# Nanobody design against dihydrodipicolinate reductase

Target, dihydrodipicolinate reductase from Pseudooceanicola marinus: MSLSHHTVPHGLCALACLAFLSPPAEASDTHTISNRNDFVALVAGAQLSALGVTMRIDGDGRIRGEMLGTGLSGRWHWRDDLFCRQLSWGDRRSKEECQTVTLISQTLRFTSDAGEGQSKDFWLRR

Starting nanobody, numbered sequentially along the chain: QVQLQESGGGLVQAGGSLRLSCAASERIDSFDFVGWFRQGPGKEREFAAAISWDEDKVYYADSVKGRFTISRDNDKNTVYLQMNSLKPDDTAVYYCAAIYMDPVKKEDALVPTVYWGQGTQVTVSS

Folding the sequences together gives this model.
């Protein structure tokens, strides 16, 4: 049919689209990490930081870092869509925990109980 | 919820000493650690010192080792930070922190839970 100006639906689409394009709102990019290869690509060579904690997650299943000035180490593997890991710090040793992983901008969120528990956030730094 | 009250901050010349105190509303041996973090102008909050519930285990950031000494008095429910040989770079707000972490609990495996005091300003002039 006609491309004429009188067939524009009450202007809503054109002007509304332009109006909602104006601000780059917070560039929050939320992405659930669902497989091992994507996870490794994300964390390889990166430092994960939180208050009092730094760590690196290696593609070979190691975790290395520091917490409160003391060495932190661990092992991890990927199971289904979950990051499963066990940590050691000083003479303390955790049980294995399996977590969902969500990337939010430069923040990596690990959520306990396969996504039903509490979350802990780490800043990714290169 | 634990409440932490810092005292002992102030203005001191380089080379001088200060002693910070942190009084807790609960017995400090109910936490895994009690300690101090600091935040200097334009910097992120960083770990300074912590003491475990038994005094055989003290932890220091490299930047303060040999100059700062953490101690506790369980009867007074208080943790101390003796700061000697102070430098202008030690200028910061010093925060008392009560740290609960249990490597066998799934929620704390990567990041400790930290309860903060309100902070006390330390200013080291040259």
């Amino acid at each position: 049919m006609s491309l004429s100006h009188h067939t524009v639906p009450h202007g809503l689409c054109a002007l509304a689209c332009l109006a909602f394009l104006s601000p780059p709102a917070e560039a929050s990019d939320t992405h659930t990490i669902s497989n091992r290869n994507d996870f490794v690509a994300l964390v390889a060579g990166a430092q994960l930081s939180a208050l009092g904690v730094t760590m690196r997650i290696d593609g070979d299943g190691r975790i290395r870092g520091e917490m409160l000035g003391t060495g932190l180490s661990g092992r991890w593997h990927w199971r289904d869509d979950l990051f499963c890991r066990q940590l050691s710090w000083g003479d303390r040793r955790s049980k294995e925990e399996c977590q969902t992983v969500t990337l939010i901008s430069q923040t990596l969120r690990f959520t306990s109980d396969a996504g039903e528990g509490q979350s802990k956030d780490f800043w990714l730094r290169r | 919820q634990v409440q932490l009250q810092e005292s002992g901050g102030g203005l001191v010349q380089a080379g001088g000493s200060l002693r910070l105190s942190c009084a807790a509303s609960e017995r400090i041996d109910s936490f895994d650690f009690v300690g101090w973090f600091r935040q200097g102008p334009g910097k992120e909050r960083e770990f300074a010192a912590a003491i475990s519930w038994d005094e055989d285990k003290v932890y220091y950031a490299d930047s303060v080792k040999g100059r700062f000494t953490i101690s506790r008095d369980n009867d007074k429910n208080t943790v101390y930070l003796q700061m000697n040989s102070l430098k202008p770079d030690d200028t910061a707000v010093y925060y008392c922190a009560a740290i609960y972490m249990d490597p066998v609990k799934k929620e704390d495996a990567l990041v400790p839970t930290v309860y903060w005091g309100q902070g006390t300003q330390v200013t080291v002039s040259s």

All structures and binding outcomes here are predictions, with no measurements behind them.

1. Y59Q/E107N is predicted to weaken binding relative to the starting design, which remains the parent sequence. In the parent, binder Tyr59 in CDR2 rests against target Thr70 and Trp89, while Glu107 in CDR3 meets target Gln118. The variant cannot be placed reliably on the target. Losing an aromatic ring beside the tryptophan is a plausible cause, but the effects of the two replacements cannot be separated.

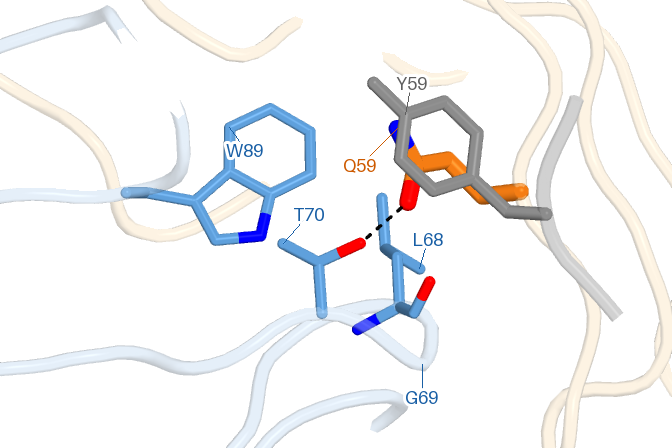
Y59Q with the old side chain in gray, the new one in orange, and target Leu68, Gly69, Thr70 and Trp89 in blue. Only one of the repeated predictions is pictured each time, with dashes for its possible hydrogen bonds; the discussion ignores those that don't recur across predictions.

2. L110D leaves predicted binding about the same and is not kept. The CDR3 leucine lies against target Met55, Arg85, Leu87, Phe110 and Phe122, a largely hydrophobic group. Aspartate instead forms a salt bridge with target Arg85 but sits near the like charge of Glu97. Binder Met101 and Pro112 also lose their respective contacts with target Met67 and Val53. The new ion pair may roughly offset these costs.

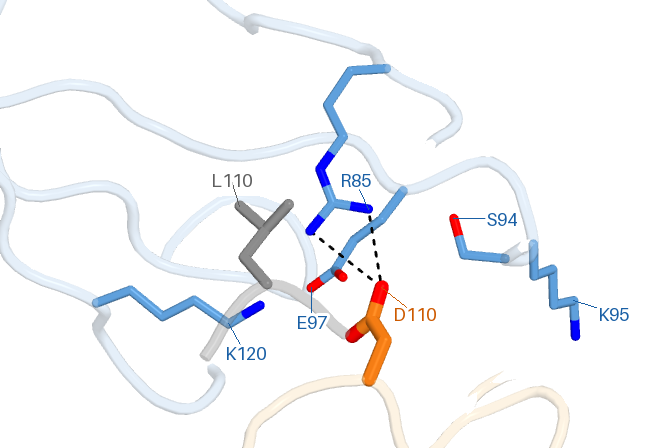
L110D with target Arg85, Glu97 and Lys120, the old binder overlaid on the new pose.

3. With E107A/A109S, predicted binding is essentially unchanged, and the parent sequence stays. Binder position 107 gives up target Gln118 and only grazes Lys95, while position 109 exchanges a marginal contact with target Arg85 for one with Lys120. Neither original CDR3 side chain appears to contribute much.

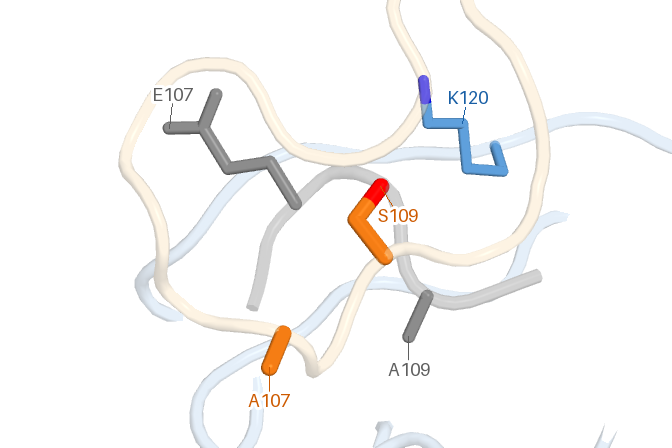
E107A/A109S with target Lys120, the old binder overlaid on the new pose.

4. Y59I underperforms the parent sequence in silico and is dropped. This single replacement isolates the binder tyrosine that contacts target Thr70 and Trp89. No dependable bound arrangement emerges for the variant. Isoleucine is hydrophobic but shorter and branched, so the site probably needs tyrosine's reach, flat ring or hydroxyl as well as nonpolar surface.

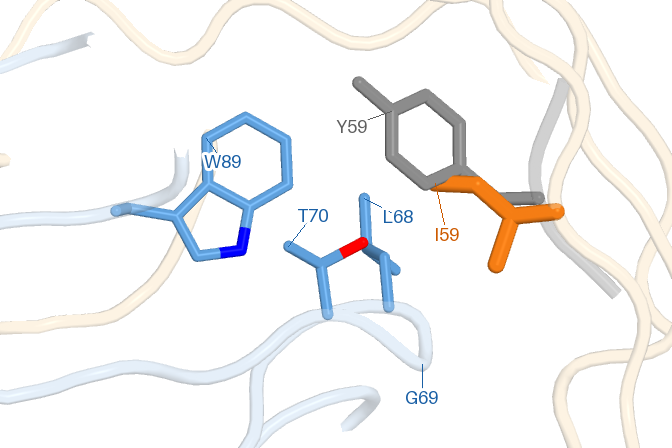
Y59I beside target Leu68, Gly69, Thr70 and Trp89.

5. E107G makes no appreciable difference to predicted binding and is not carried forward. Removing the binder side chain ends its contact with target Gln118, and glycine finds no lasting partner. As with alanine, this suggests that the glutamate is dispensable.

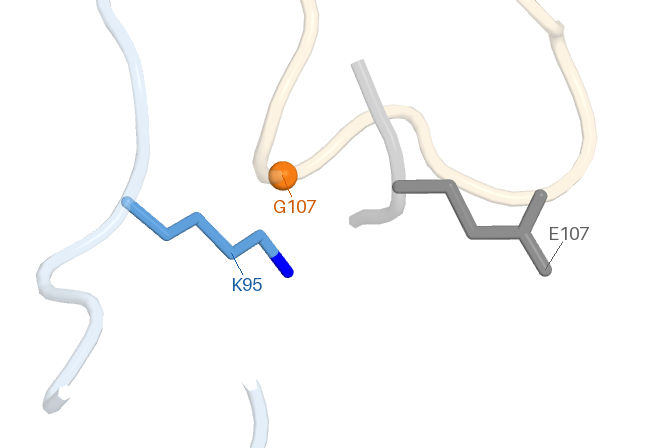
E107G with target Lys95, the old binder overlaid on the new pose.

6. Predicted binding is reduced for K57R/L110N, so the parent sequence stands. Binder Lys57 in CDR2 originally pairs with target Asp91, and binder Leu110 covers the patch around target Leu87 and Phe122. The variant's placement is too uncertain to assign contacts. Arginine keeps the charge but changes its geometry, while asparagine sacrifices hydrophobic surface without offering the salt bridge that aspartate makes. Either replacement could be responsible.

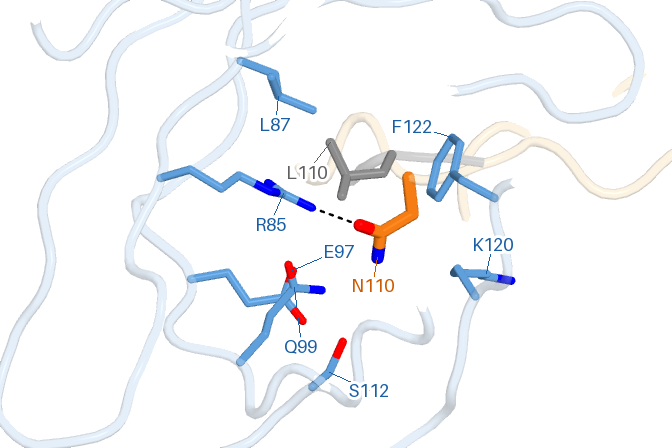
L110N among target Arg85, Leu87, Glu97, Lys120 and Phe122.

7. F33Y/K106F is predicted to weaken binding and is discarded. In the parent sequence, Phe33 in CDR1 nestles against target Leu68 and Trp89, and Lys106 in CDR3 lies along target Glu97. The variant has no trustworthy docked model. An added hydroxyl may be unwelcome at the nonpolar contact, or phenylalanine may be a poor substitute for lysine beside an acidic residue.

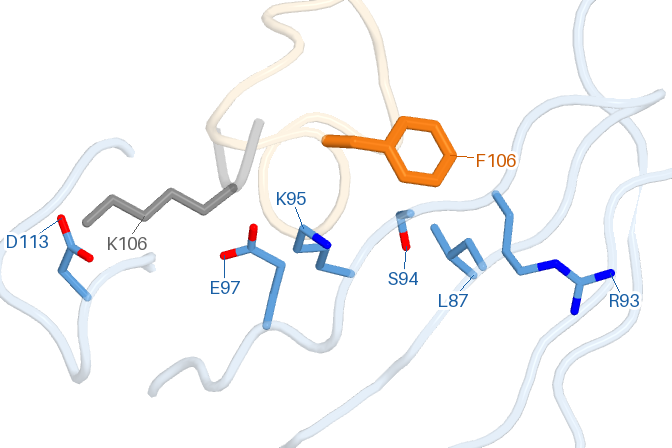
K106F overlaid on the earlier pose, with target Leu87, Lys95, Glu97 and Asp113.

8. Y59E reduces predicted binding and is not retained. A carboxylate replaces the binder ring that meets target Thr70 and Trp89, and the complex is again poorly defined. Variants carrying glutamine, isoleucine and glutamate here all underperform in silico, the latter two as single replacements. That points to a need for something tyrosine supplies, most likely its aromatic face.

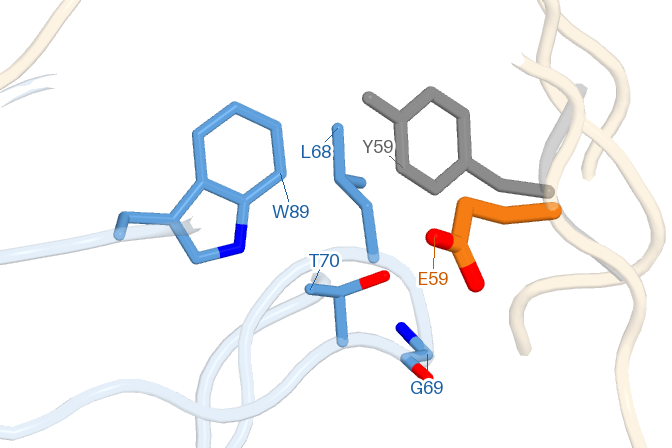
Y59E overlaid on the earlier pose, with target Leu68, Gly69, Thr70 and Trp89.

9. F33Y/A109Q underperforms in silico, leaving the parent sequence in place. Binder Phe33 normally engages target Leu68 and Trp89, whereas binder Ala109 only brushes target Arg85. The new contacts cannot be established with confidence. Both variants containing F33Y fare worse, which casts suspicion on the hydroxyl, although each includes another replacement that could explain the result.

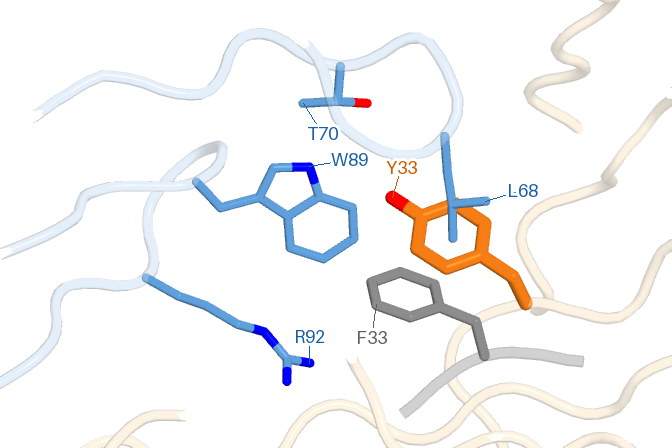
F33Y beside target Leu68, Thr70, Trp89 and Arg92.

10. D108T/V111Y performs about as well as the parent sequence in silico and is not adopted. In CDR3, Asp108 has no consistent partner, and threonine only skims target Glu97 and Gln118. Binder Val111 contacts target Ala50, Lys120 and Phe122, of which tyrosine keeps just Lys120. Binder Pro103 meanwhile gains contact with target Met67, so the gains and losses may cancel.

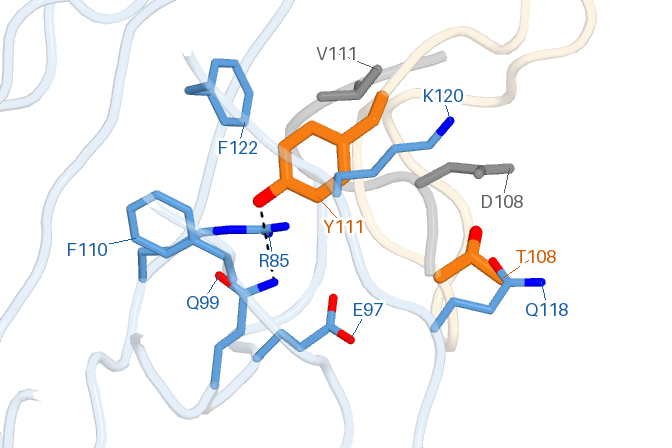
D108T/V111Y with target Glu97, Gln118, Lys120 and Phe122.

11. V104S/P112L is predicted to strengthen binding and becomes the parent sequence. In CDR3, Val104 has only glancing contact with target Arg93 and Ser94, and serine has none that persists. Binder Pro112 lies against target Val53 and Met67; leucine keeps Met67 and adds a backbone hydrogen bond to target Lys120. The binder also shifts, its Lys105 forming a salt bridge with target Glu97 and its Met101 leaving target Met67. Replacing proline frees a backbone NH and relaxes the loop's geometry, which may explain the gain, but neither replacement is tested alone.

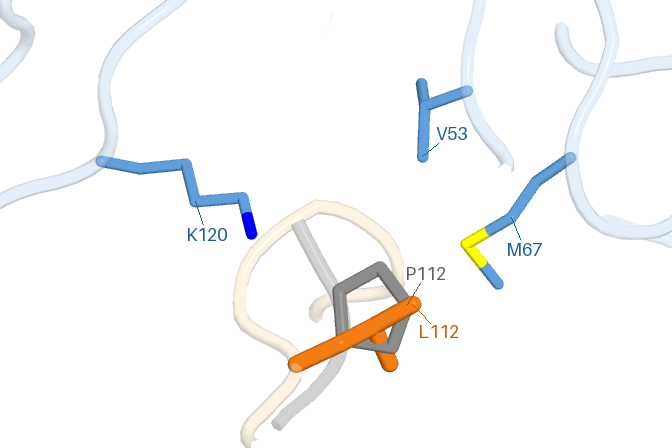
P112L with target Val53, Met67 and Lys120.

12. E107G, now made in the new parent sequence, leaves predicted binding essentially unchanged and is set aside. In this pose, binder Glu107 makes only light contact with target Arg93 and Ser94, and glycine still grazes Ser94. The side chain thus appears unnecessary in both backgrounds.

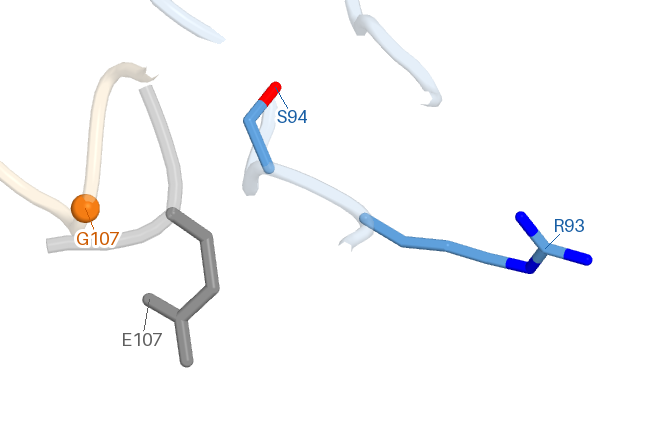
E107G near target Arg93 and Ser94.

13. For L110Y, predicted binding is about level with the parent sequence, and leucine stays. Binder Leu110 now contacts target Val53, Met55, Leu72 and Leu87, while tyrosine retains only Leu87. Elsewhere, binder Met101 gains target Trp89 and binder Leu112 gains target Leu68. Hydrophobic contact seems to be redistributed along CDR3 without a net benefit.

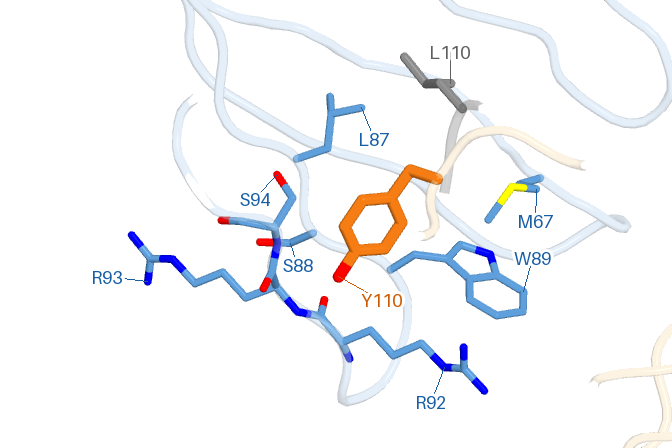
L110Y among target Met67, Leu87, Ser88, Trp89 and Arg92.

14. K106R is predicted neither to strengthen nor to weaken binding noticeably, and is not kept. Binder Lys106 has no stable target partner in this parent sequence, and arginine only just reaches target Arg92. Conserving the charge at a loosely engaged position would be expected to matter little.

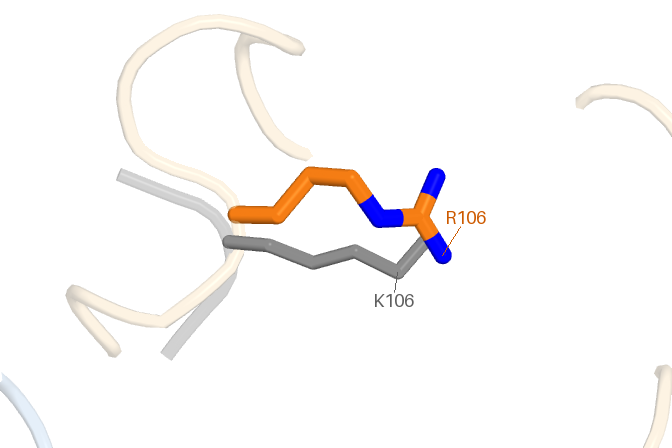
K106R, with no target residue close enough to be drawn.

15. V114Y outperforms the parent sequence in silico and takes its place. Val114, late in CDR3, only brushes target Leu51. Tyrosine both lies against that leucine and hydrogen bonds to its backbone, a combination suited to a loop offering a nonpolar side chain beside polar main-chain atoms. The pose adjusts, bringing binder Arg45, Met101 and Leu110 against target Leu51, Trp89 and Ser88, respectively. Salt bridges from binder Lys105 to target Glu97 and from binder Asp108 to target Arg85 disappear, apparently outweighed by the new contacts.

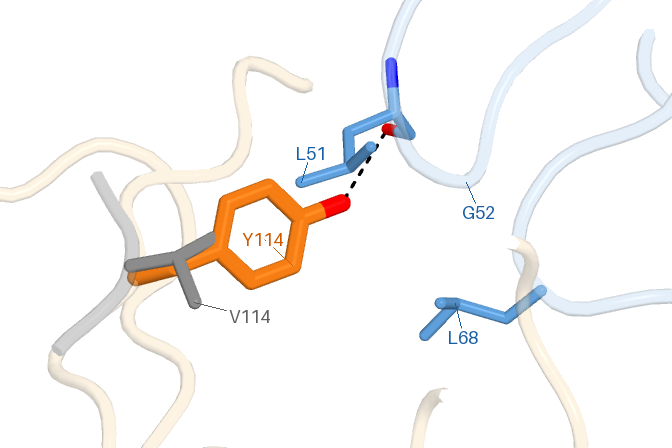
V114Y with target Leu51, Gly52 and Leu68.

16. Predicted binding is effectively unchanged by K105G/D108F, which is not carried forward. Binder position 105 has no persistent contact as either residue. Binder Asp108 rests on target Ser94 and shares a main-chain hydrogen bond with Lys95; phenylalanine instead spreads across target Met67, Leu72, Leu87, Ser88, Trp89, Arg92, Arg93 and Ser94. As the pose shifts, binder Leu110 trades target Ser88 and Arg92 for Leu72 and a backbone hydrogen bond to Lys120, and binder Met101 loses target Arg92. The ring's broad contact may simply compensate for what it displaces.

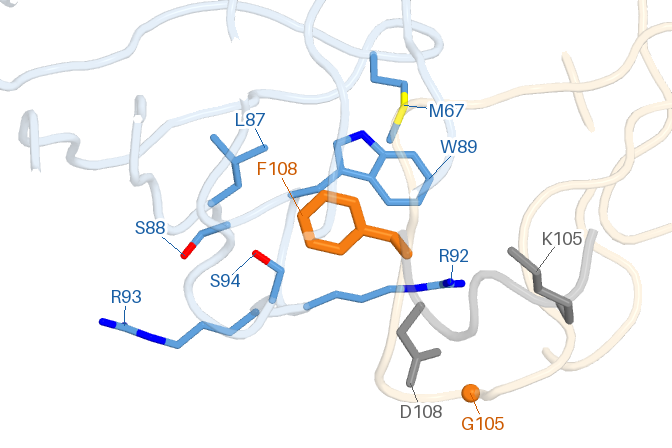
K105G/D108F with target Met67, Leu87, Trp89, Arg92 and Ser94, the old binder overlaid on the new pose.

The best design overall carries V104S/P112L/V114Y. Its predicted binding is greatly improved over the start, and its interface is modelled with confidence.

Final sequence: QVQLQESGGGLVQAGGSLRLSCAASERIDSFDFVGWFRQGPGKEREFAAAISWDEDKVYYADSVKGRFTISRDNDKNTVYLQMNSLKPDDTAVYYCAAIYMDPSKKEDALVLTYYWGQGTQVTVSS

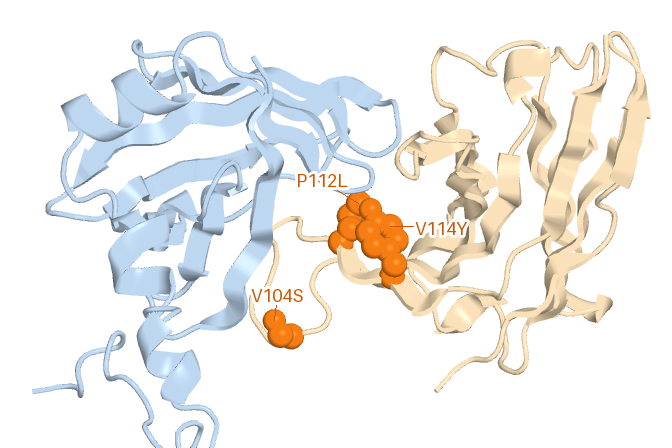
The whole final complex, with the target in pale blue, the binder in pale orange and the side chains that differ from the start as orange spheres.

The predictions favor a binder that covers the target's exposed nonpolar residues with aromatic and aliphatic side chains. Around target Leu68 and Trp89, this role falls to binder Phe33, Tyr59, Met101 and framework Phe47. Around target Leu51, it falls to framework Phe37, Arg45 and Trp116, joined by Tyr114. Tyrosine at 114, which supplies both a ring and a hydrogen bond, is the only replacement that improves predicted binding on its own.

Elsewhere in CDR3, the models favor Leu112 together with Ser104, the leucine contacting target Met67 and Leu68. Hydrogen bonds involving backbone atoms link binder Asp108, Ala109 and Leu112 to target Lys95, Arg85 and Lys120, respectively. Binder position 107 needs no side chain, and position 110 tolerates aspartate or tyrosine in the backgrounds tried. In the final model, binder Lys106 forms a salt bridge with target Asp113, and binder Asp62 lies near the like charge of target Glu66, but the importance of these pairs is untested.

The predictions argue against replacing binder Tyr59 with an aliphatic or acidic residue. They also advise caution with Y59Q, F33Y and K57R/L110N, where the evidence comes only from paired replacements. An extra salt bridge or a larger ring does not reliably improve predicted binding when existing contacts are lost in exchange.